# Changing a minibinder against FliT, one design at a time

The binder covered a helical surface of the flagellar protein FliT from Halieaceae, where exposed hydrophobic side chains lay among acidic and basic ones. The starting design was a minibinder of 91 residues.

Target sequence: MEKPPGSPGAPPGQRETAPATAEDVLAVYESLLVSTRTMLSRAKQGDWDALMERESRYVIDVEELVRLERNVVFDEQQRNRKADLLELILDNDIKIRNHLLARRDELGAMIGVNRRKSSLNRTYGPADAPAAPADGSADDS

Starting binder sequence: MIIIIIIFNVIIIVIIRIFADDDDDDDGISEMFSPESIPKLKRKLKKLLEQTEEFLKIYKKSGSKEYDALEILNENAKKFFKKIEKAAKKK

Computed backbone of the complex, before any changes:
Amino acid sequence: MEKPPGSPGAPPGQRETAPATAEDVLAVYESLLVSTRTMLSRAKQGDWDALMERESRYVIDVEELVRLERNVVFDEQQRNRKADLLELILDNDIKIRNHLLARRDELGAMIGVNRRKSSLNRTYGPADAPAAPADGSADDS
Amino acid sequence: MIIIIIIFNVIIIVIIRIFADDDDDDDGISEMFSPESIPKLKRKLKKLLEQTEEFLKIYKKSGSKEYDALEILNENAKKFFKKIEKAAKKK
Repeated sequence: MEKPPGSPGAPPGQRETAPATAEDVLAVYESLLVSTRTMLSRAKQGDWDALMERESRYVIDVEELVRLERNVVFDEQQRNRKADLLELILDNDIKIRNHLLARRDELGAMIGVNRRKSSLNRTYGPADAPAAPADGSADDS
Repeated sequence: MIIIIIIFNVIIIVIIRIFADDDDDDDGISEMFSPESIPKLKRKLKKLLEQTEEFLKIYKKSGSKEYDALEILNENAKKFFKKIEKAAKKK
């Protein structure tokens, strides 16, 4: 009796030869949804380090989802449920990206407000401040 | 620069790889998603692509090496989006 050649030898559970089921795949979609909810909460808090840590898990789960889904057949009800889960995941992704873009804009606005404060205090004065030219690579990429 | 974020195109890219292996036809999309869900997914994917374009502009100005990988991912996502558009029109 030869076991698998020690690759994570861990069959998925105890049924290594059993193919993944549609419900197994849907469970991964549900896990992804939970992950996006967590990441959205961290984006709202501005906890970018914690967001990045959770992202690593999210990426791994998505790669697992790809492998599982290629060999799975869904019935109509399961496809609808998958689409609903994916839609919710995408909604959260959009919201997370909105927060990321707003953070980028917020930082740019803070820089712009500082320049505008100087301009407003001076009727756009001749301040010899080469006030930081706004172009070039200084856009905070 | 401060934050380079390669978050969230992964599921789209992976779906695209599945469908790209299925050739130029959009049959795989119709089998993978119900007809009612395709318009909703199209709208959300379009929004995600727009957001990714904004991030790509940031990365391009920085000269980051991550830009090249993100650009490839974005091009693949656009190909997938075009397949979704075709599926939405053909029914």

Every structure here, and every gain, loss or lack of effect, was computed rather than measured. Each design was made from the best one so far, called the parent, and compared with it.

## 1. I11->V and E54->D

With I11->V and E54->D, the design ranked worse. In the binder's first helix, I11 had only grazed target Y58 and V62, whereas valine rested against target Y58, L90 and D93. In its fourth helix, the shorter aspartate gave up a faint contact with target L101, and neighbouring F55 left target L100. Neither change was isolated, and the starting design remained the parent.

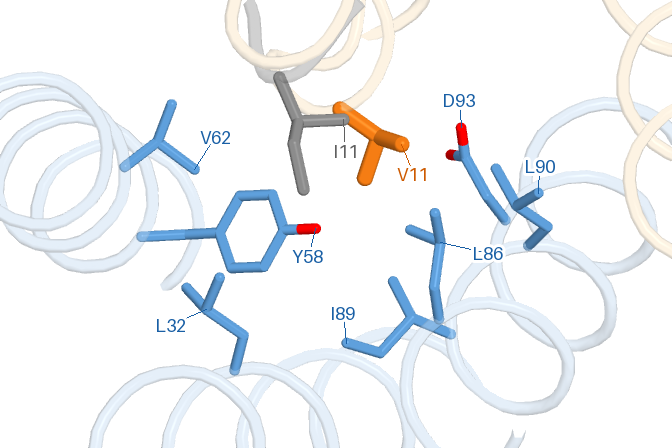
I11->V near target Y58, V62, L90 and D93, with the old side chain gray, the new one orange and target residues blue. The close-ups each come from a single predicted structure, whose polar contacts are dashed; some don't hold up in repeat predictions, and the text doesn't count them.

## 2. I12->V and S37->R

Combining I12->V with S37->R gave a better predicted binder. Loop position 12 had no steady target contact before or after. In the fourth helix, S37 had barely reached target A83, but arginine lay against it and formed salt bridges with target D84 and E87. A long, positive side chain plausibly suited this acidic patch, although the two changes were not separated. Both were carried forward.

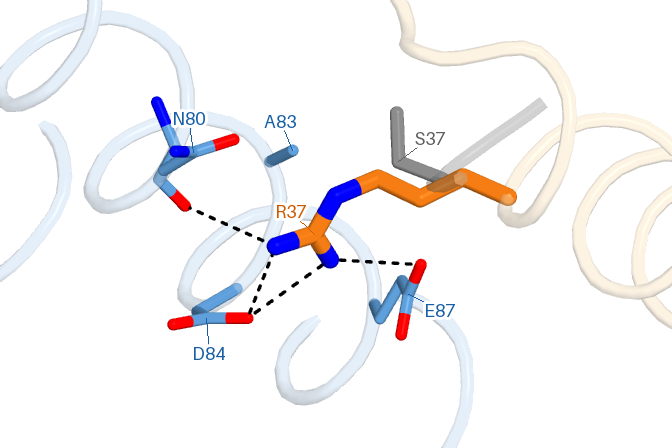
S37->R beside target N80, A83, D84 and E87.

## 3. I6->K and M32->T

The pair I6->K and M32->T produced a large predicted gain. Binder position 6, in the first helix, moved from target L51 and E55 to M52. In the third helix, M32 had brushed target R79, while threonine settled against target K82 and A83. The pose shifted, bringing binder V14 against target V62 and I89, and binder R17 against V62. The benefit may have come from this reseating, and the design became the parent.

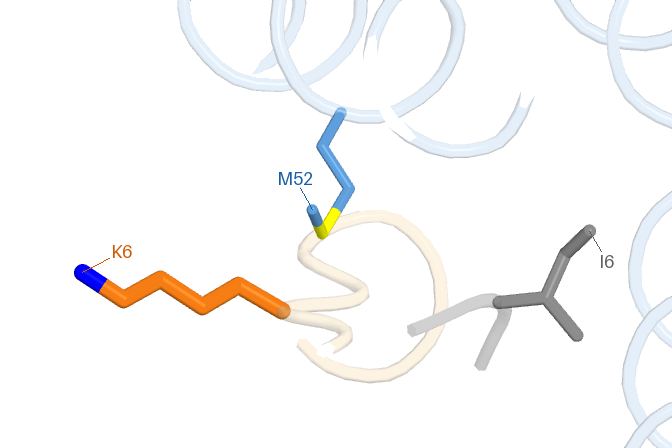
I6->K near target M52, with the old binder overlaid on the new pose.

## 4. E31->M

After E31->M, the modelled interaction got much weaker. In the third helix, E31 had made a backbone hydrogen bond to target R79, which methionine hardly touched. Methionine has the same backbone groups, so the acidic side chain may have helped position them near the arginine. The pose also moved, and the parent was kept.

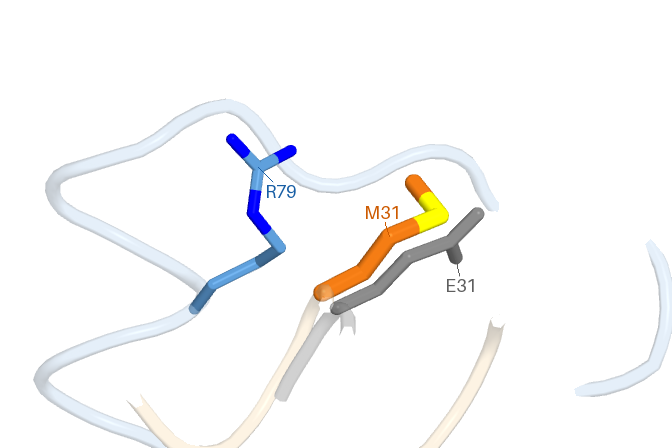
E31->M next to target R79.

## 5. K6->L and F55->L

The design carrying K6->L and F55->L was a poorer predicted binder. Binder position 6 traded target M52 for a glancing contact with target E55. In the fourth helix, F55 had covered target R97, L100 and L101, but the smaller leucine reached only the latter two. In the shifted pose, binder R17 also lost its salt bridge with target E63. Both changes were dropped.

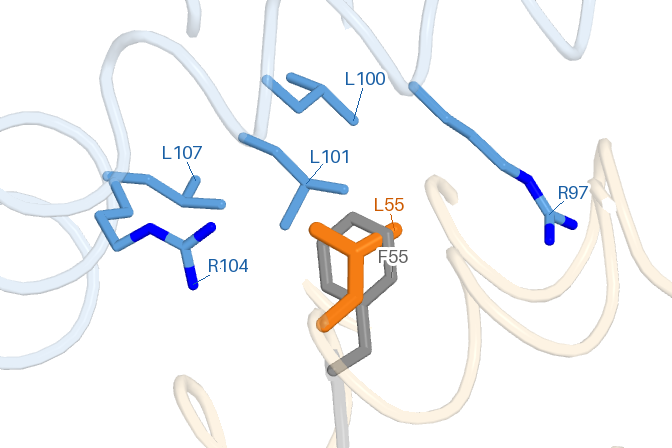
F55->L among target R97, L100, L101 and R104.

## 6. R37->M

On its own, R37->M ranked far worse. The arginine had hydrogen-bonded to target N80 and formed salt bridges with target D84 and E87. Methionine still lay against target A83, D84 and E87 but made none of those polar bonds, and the pose shifted. Length without charge was apparently insufficient, so R37 stayed.

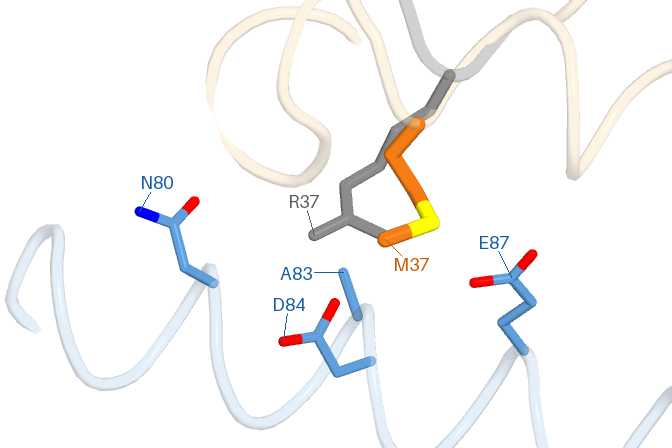
R37->M facing target N80, A83, D84 and E87.

## 7. E54->P

The change E54->P brought a predicted loss. Both side chains rested on target L101, but the adjacent binder F55 lost target R97 and L100. Proline lacks the backbone NH that a helix relies on, so it may have distorted the fourth helix. The parent stood.

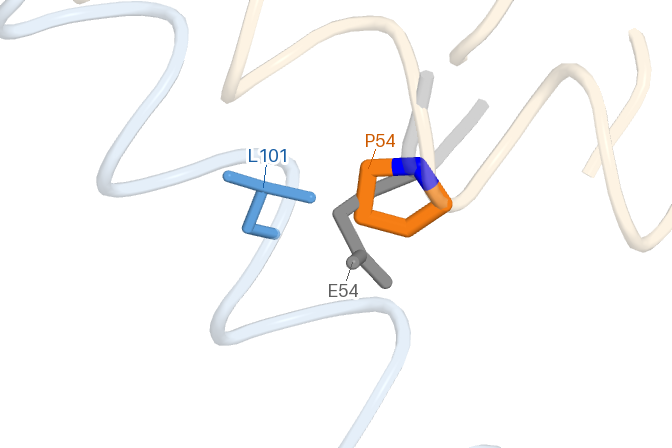
E54->P beside target L101, with the old binder overlaid on the new pose.

## 8. F55->Y

With F55->Y, the design was a much poorer predicted binder. Tyrosine kept target L101 and reached target R104, but left R97 and L100. Its hydroxyl was probably hard to accommodate among the leucines and the nonpolar stem of the arginine, displacing the ring. Phenylalanine was retained.

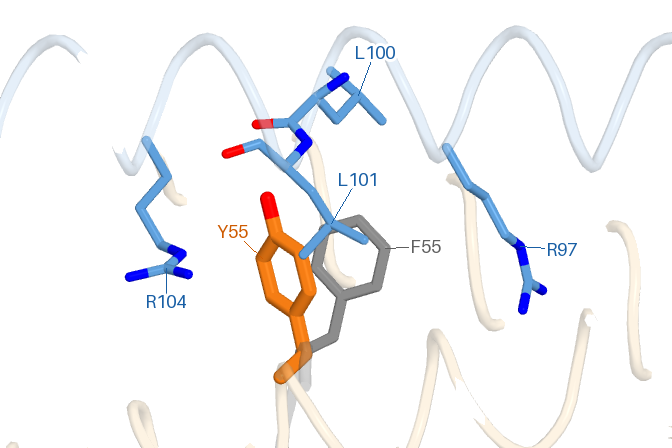
F55->Y among target R97, L100, L101 and R104.

## 9. K40->R

Following K40->R, the modelled interaction got stronger. In this parent, the fourth-helix lysine had scarcely touched target E87, whereas arginine formed a salt bridge with it. Binder K44 gained a salt bridge to the same glutamate, and binder L41 lay against it. Arginine's longer reach and broad charged head likely suited this spot. This design became the parent.

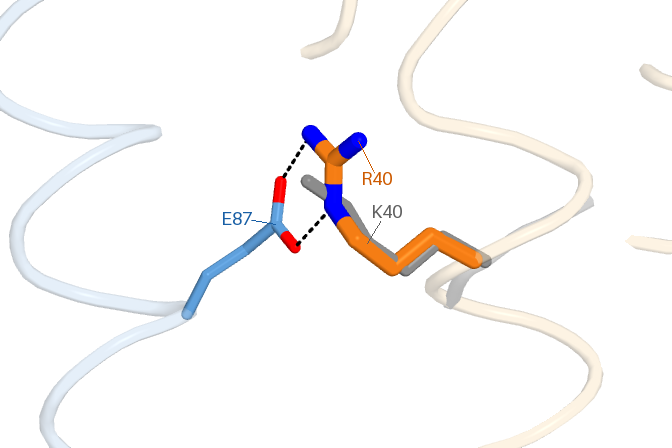
K40->R opposite target E87.

## 10. V10->P and L41->M

Together, V10->P and L41->M ranked worse. In the first helix, V10 had rested on target R97 and made a backbone hydrogen bond to it, while proline only skimmed target E55. In the fourth helix, methionine kept leucine's contact with target E87 and added target L90. The pose shifted and binder F8 and N9 lost target E55, suggesting a disturbed first helix. Neither change was kept.

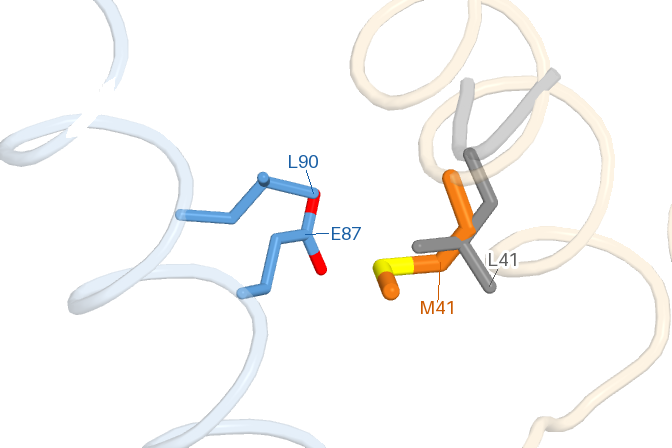
L41->M near target E87 and L90.

## 11. I18->L and F55->Q

A large predicted loss followed I18->L with F55->Q. In the second helix, leucine kept isoleucine's contact with target L65 and added target Y29 and V66. Glutamine hydrogen-bonded to target R104 but gave up the ring's packing on target R97, L100 and L101, and the pose moved. Like the leucine and tyrosine tried at binder position 55, it missed R97, which may have contributed. The parent was unchanged.

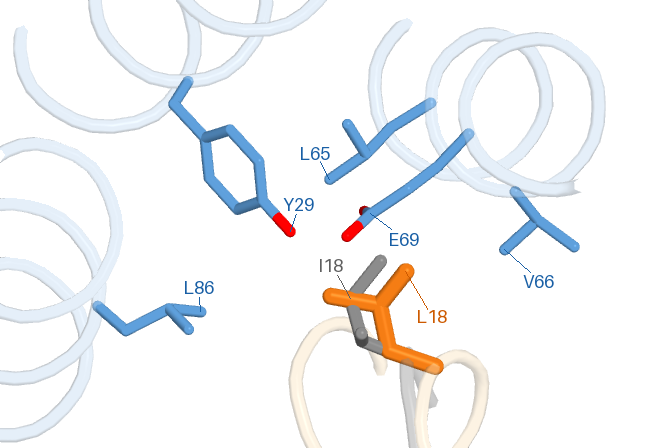
I18->L near target Y29, L65 and V66.

## 12. S62->A

With S62->A, the design ranked about the same. Neither side chain at this binder loop position held a target contact. New contacts elsewhere, including a salt bridge from binder E54 to target R104, brought no clear benefit. The change was not adopted.

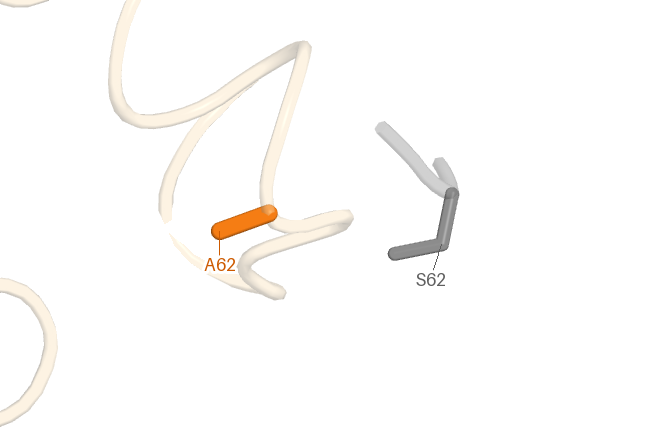
S62->A with the old binder overlaid on the new pose and no target residue close enough to draw.

## 13. V14->Y and L41->R

The changes V14->Y and L41->R made a far poorer predicted binder. In the parent, second-helix V14 had nestled among target Y58, V62 and I89, and binder L41 had rested on target E87. The new design could not be placed on the target with confidence, so its contacts offered no explanation. Tyrosine may have been too bulky, but arginine could also have been responsible. Both were discarded.

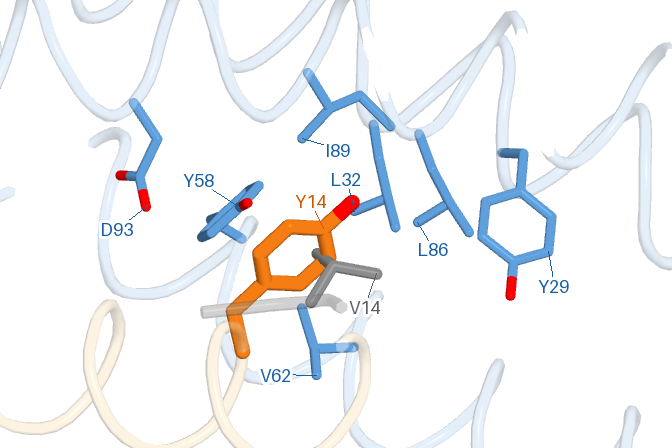
V14->Y with target Y58, V62, I89 and neighbouring residues.

## 14. I4->F and V10->P

When I4->F accompanied V10->P, the modelled interaction got much weaker. First-helix position 4 had no lasting target contact either way. Proline again removed the backbone hydrogen bond to target R97, and binder V12 lost target V59 and V62. Two losses made V10->P a suspect, although it was never tested alone. The parent was retained.

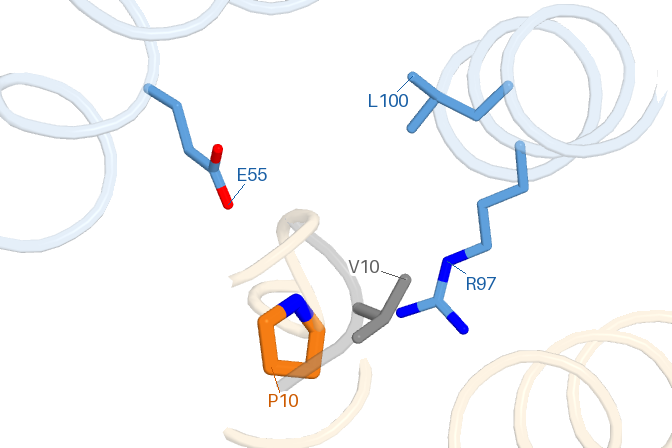
V10->P near target E55, R97 and L100.

## 15. I3->A and F8->I

Pairing I3->A with F8->I left predicted binding about level. In the first helix, I3 had made no steady contact, and alanine just brushed target M52. F8 had rested on target E55, whereas isoleucine lightly touched target L100. The ring's contact therefore seemed dispensable, but the design did not replace the parent.

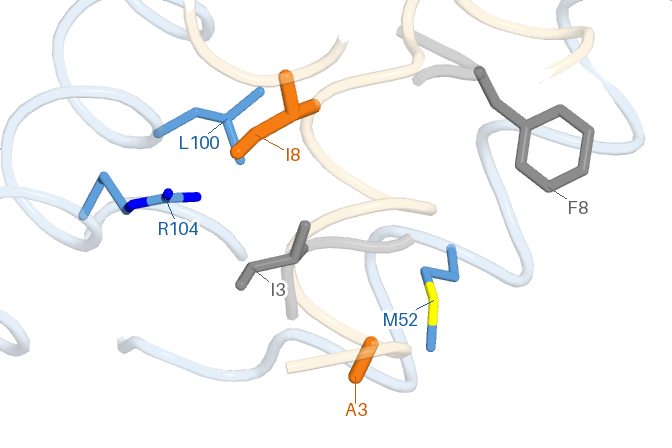
F8->I and I3->A near target M52, L100 and R104, with the old binder overlaid on the new pose.

## 16. I15->L and R37->S

The design with I15->L and R37->S ranked far worse. In the second helix, I15 had contacted target L86 and L90, and leucine kept only L86. Serine lost the arginine's hydrogen bonds to target N80 and salt bridges with D84 and E87, and the pose shifted. This agreed with the R37->M result, though I15->L may have added to the loss. Neither was carried forward.

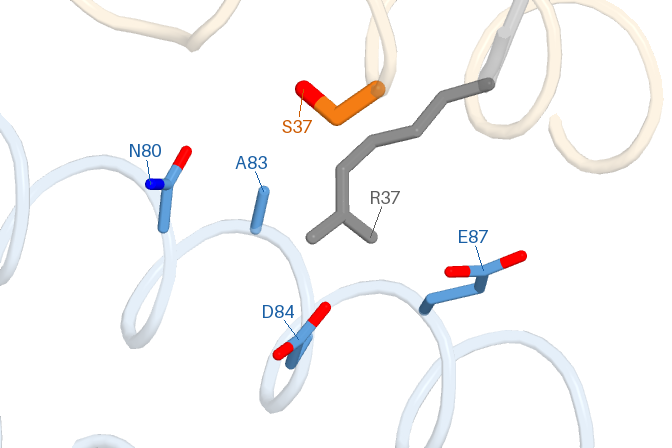
R37->S facing target N80, A83, D84 and E87.

## 17. I3->A

Alone, I3->A was roughly neutral in the prediction. Neither side chain steadily touched the target. Binder F8 lost target E55 without evident cost, which supported a minor role for that contact. The parent stayed in place.

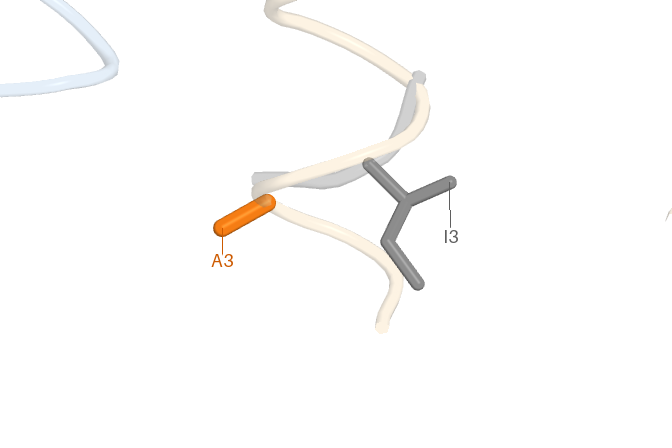
I3->A with the old binder overlaid on the new pose and no target residue within drawing range.

## 18. I2->N and N9->E

Introducing I2->N and N9->E caused a large predicted loss. In the first helix, position 2 gave up only a faint contact with target L107. N9 had hydrogen-bonded to target E55, including through the backbone, and rested on target I96, but glutamate held no contact in the shifted pose. Repulsion from E55 was a plausible cause, though not isolated. Both changes were dropped.

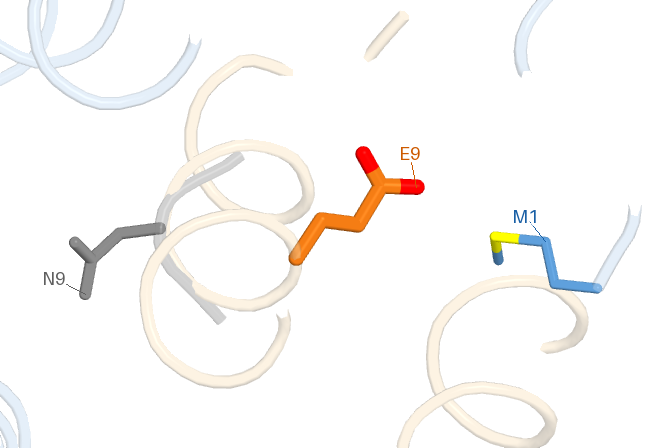
N9->E with target M1 drawn and the old binder overlaid on the new pose.

## 19. I5->W and T32->Y

With I5->W and T32->Y, the modelled interaction became far weaker. Binder I5 had skimmed target W48, M52 and E55, whereas tryptophan lay on target L100. Binder position 32 moved from target A83 to R79 and K82. The pose shifted, breaking the backbone hydrogen bonds of binder N9 and V10, perhaps to make room for the larger side chains. The parent was kept.

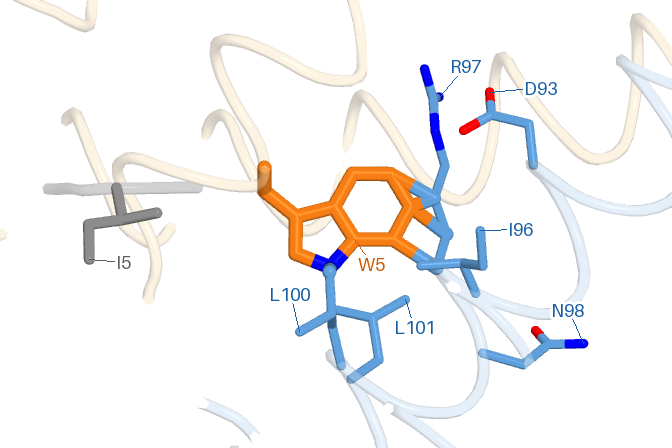
I5->W near target R97, L100 and L101.

## What the predictions favor on FliT

The best design was number 9, which carried I6->K, I12->V, M32->T, S37->R and K40->R. It ranked far better than the start and had a confidently predicted interface.

Final binder sequence: MIIIIKIFNVIVIVIIRIFADDDDDDDGISETFSPERIPRLKRKLKKLLEQTEEFLKIYKKSGSKEYDALEILNENAKKFFKKIEKAAKKK

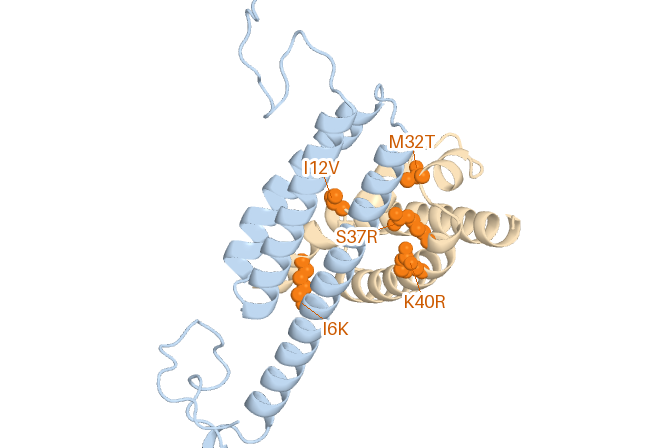
The final complex, with the target pale blue, the binder pale orange and side chains that differ from the start as orange spheres.

The predictions favored long, positive side chains opposite target D84, E87 and D91. Single changes supported arginine at binder positions 37 and 40, and binder K44 completed the cluster. At the other end of the fourth helix, they favored phenylalanine at position 55, covering target R97, L100 and L101, with binder Q51 and T52 supplying hydrogen bonds nearby. Glutamate was preferred to methionine at binder position 31, beside target R79.

With less direct evidence, the models favored aliphatic side chains at binder positions 14, 15 and 48 against target Y58, V62, L86, I89 and L90. They also favored preserving the hydrogen bonds from binder N9 and V10 to target E55 and R97.

Changes to avoid, by these predictions, included removing the charge at binder position 37, adding polarity at 55 and placing proline at 54. Proline at 10, glutamate at 9 and large aromatics at 5, 14 or 32 also appeared in poorer designs, though only alongside other changes. Binder positions 3, 8 and 62 tolerated the changes tried but offered no predicted gain.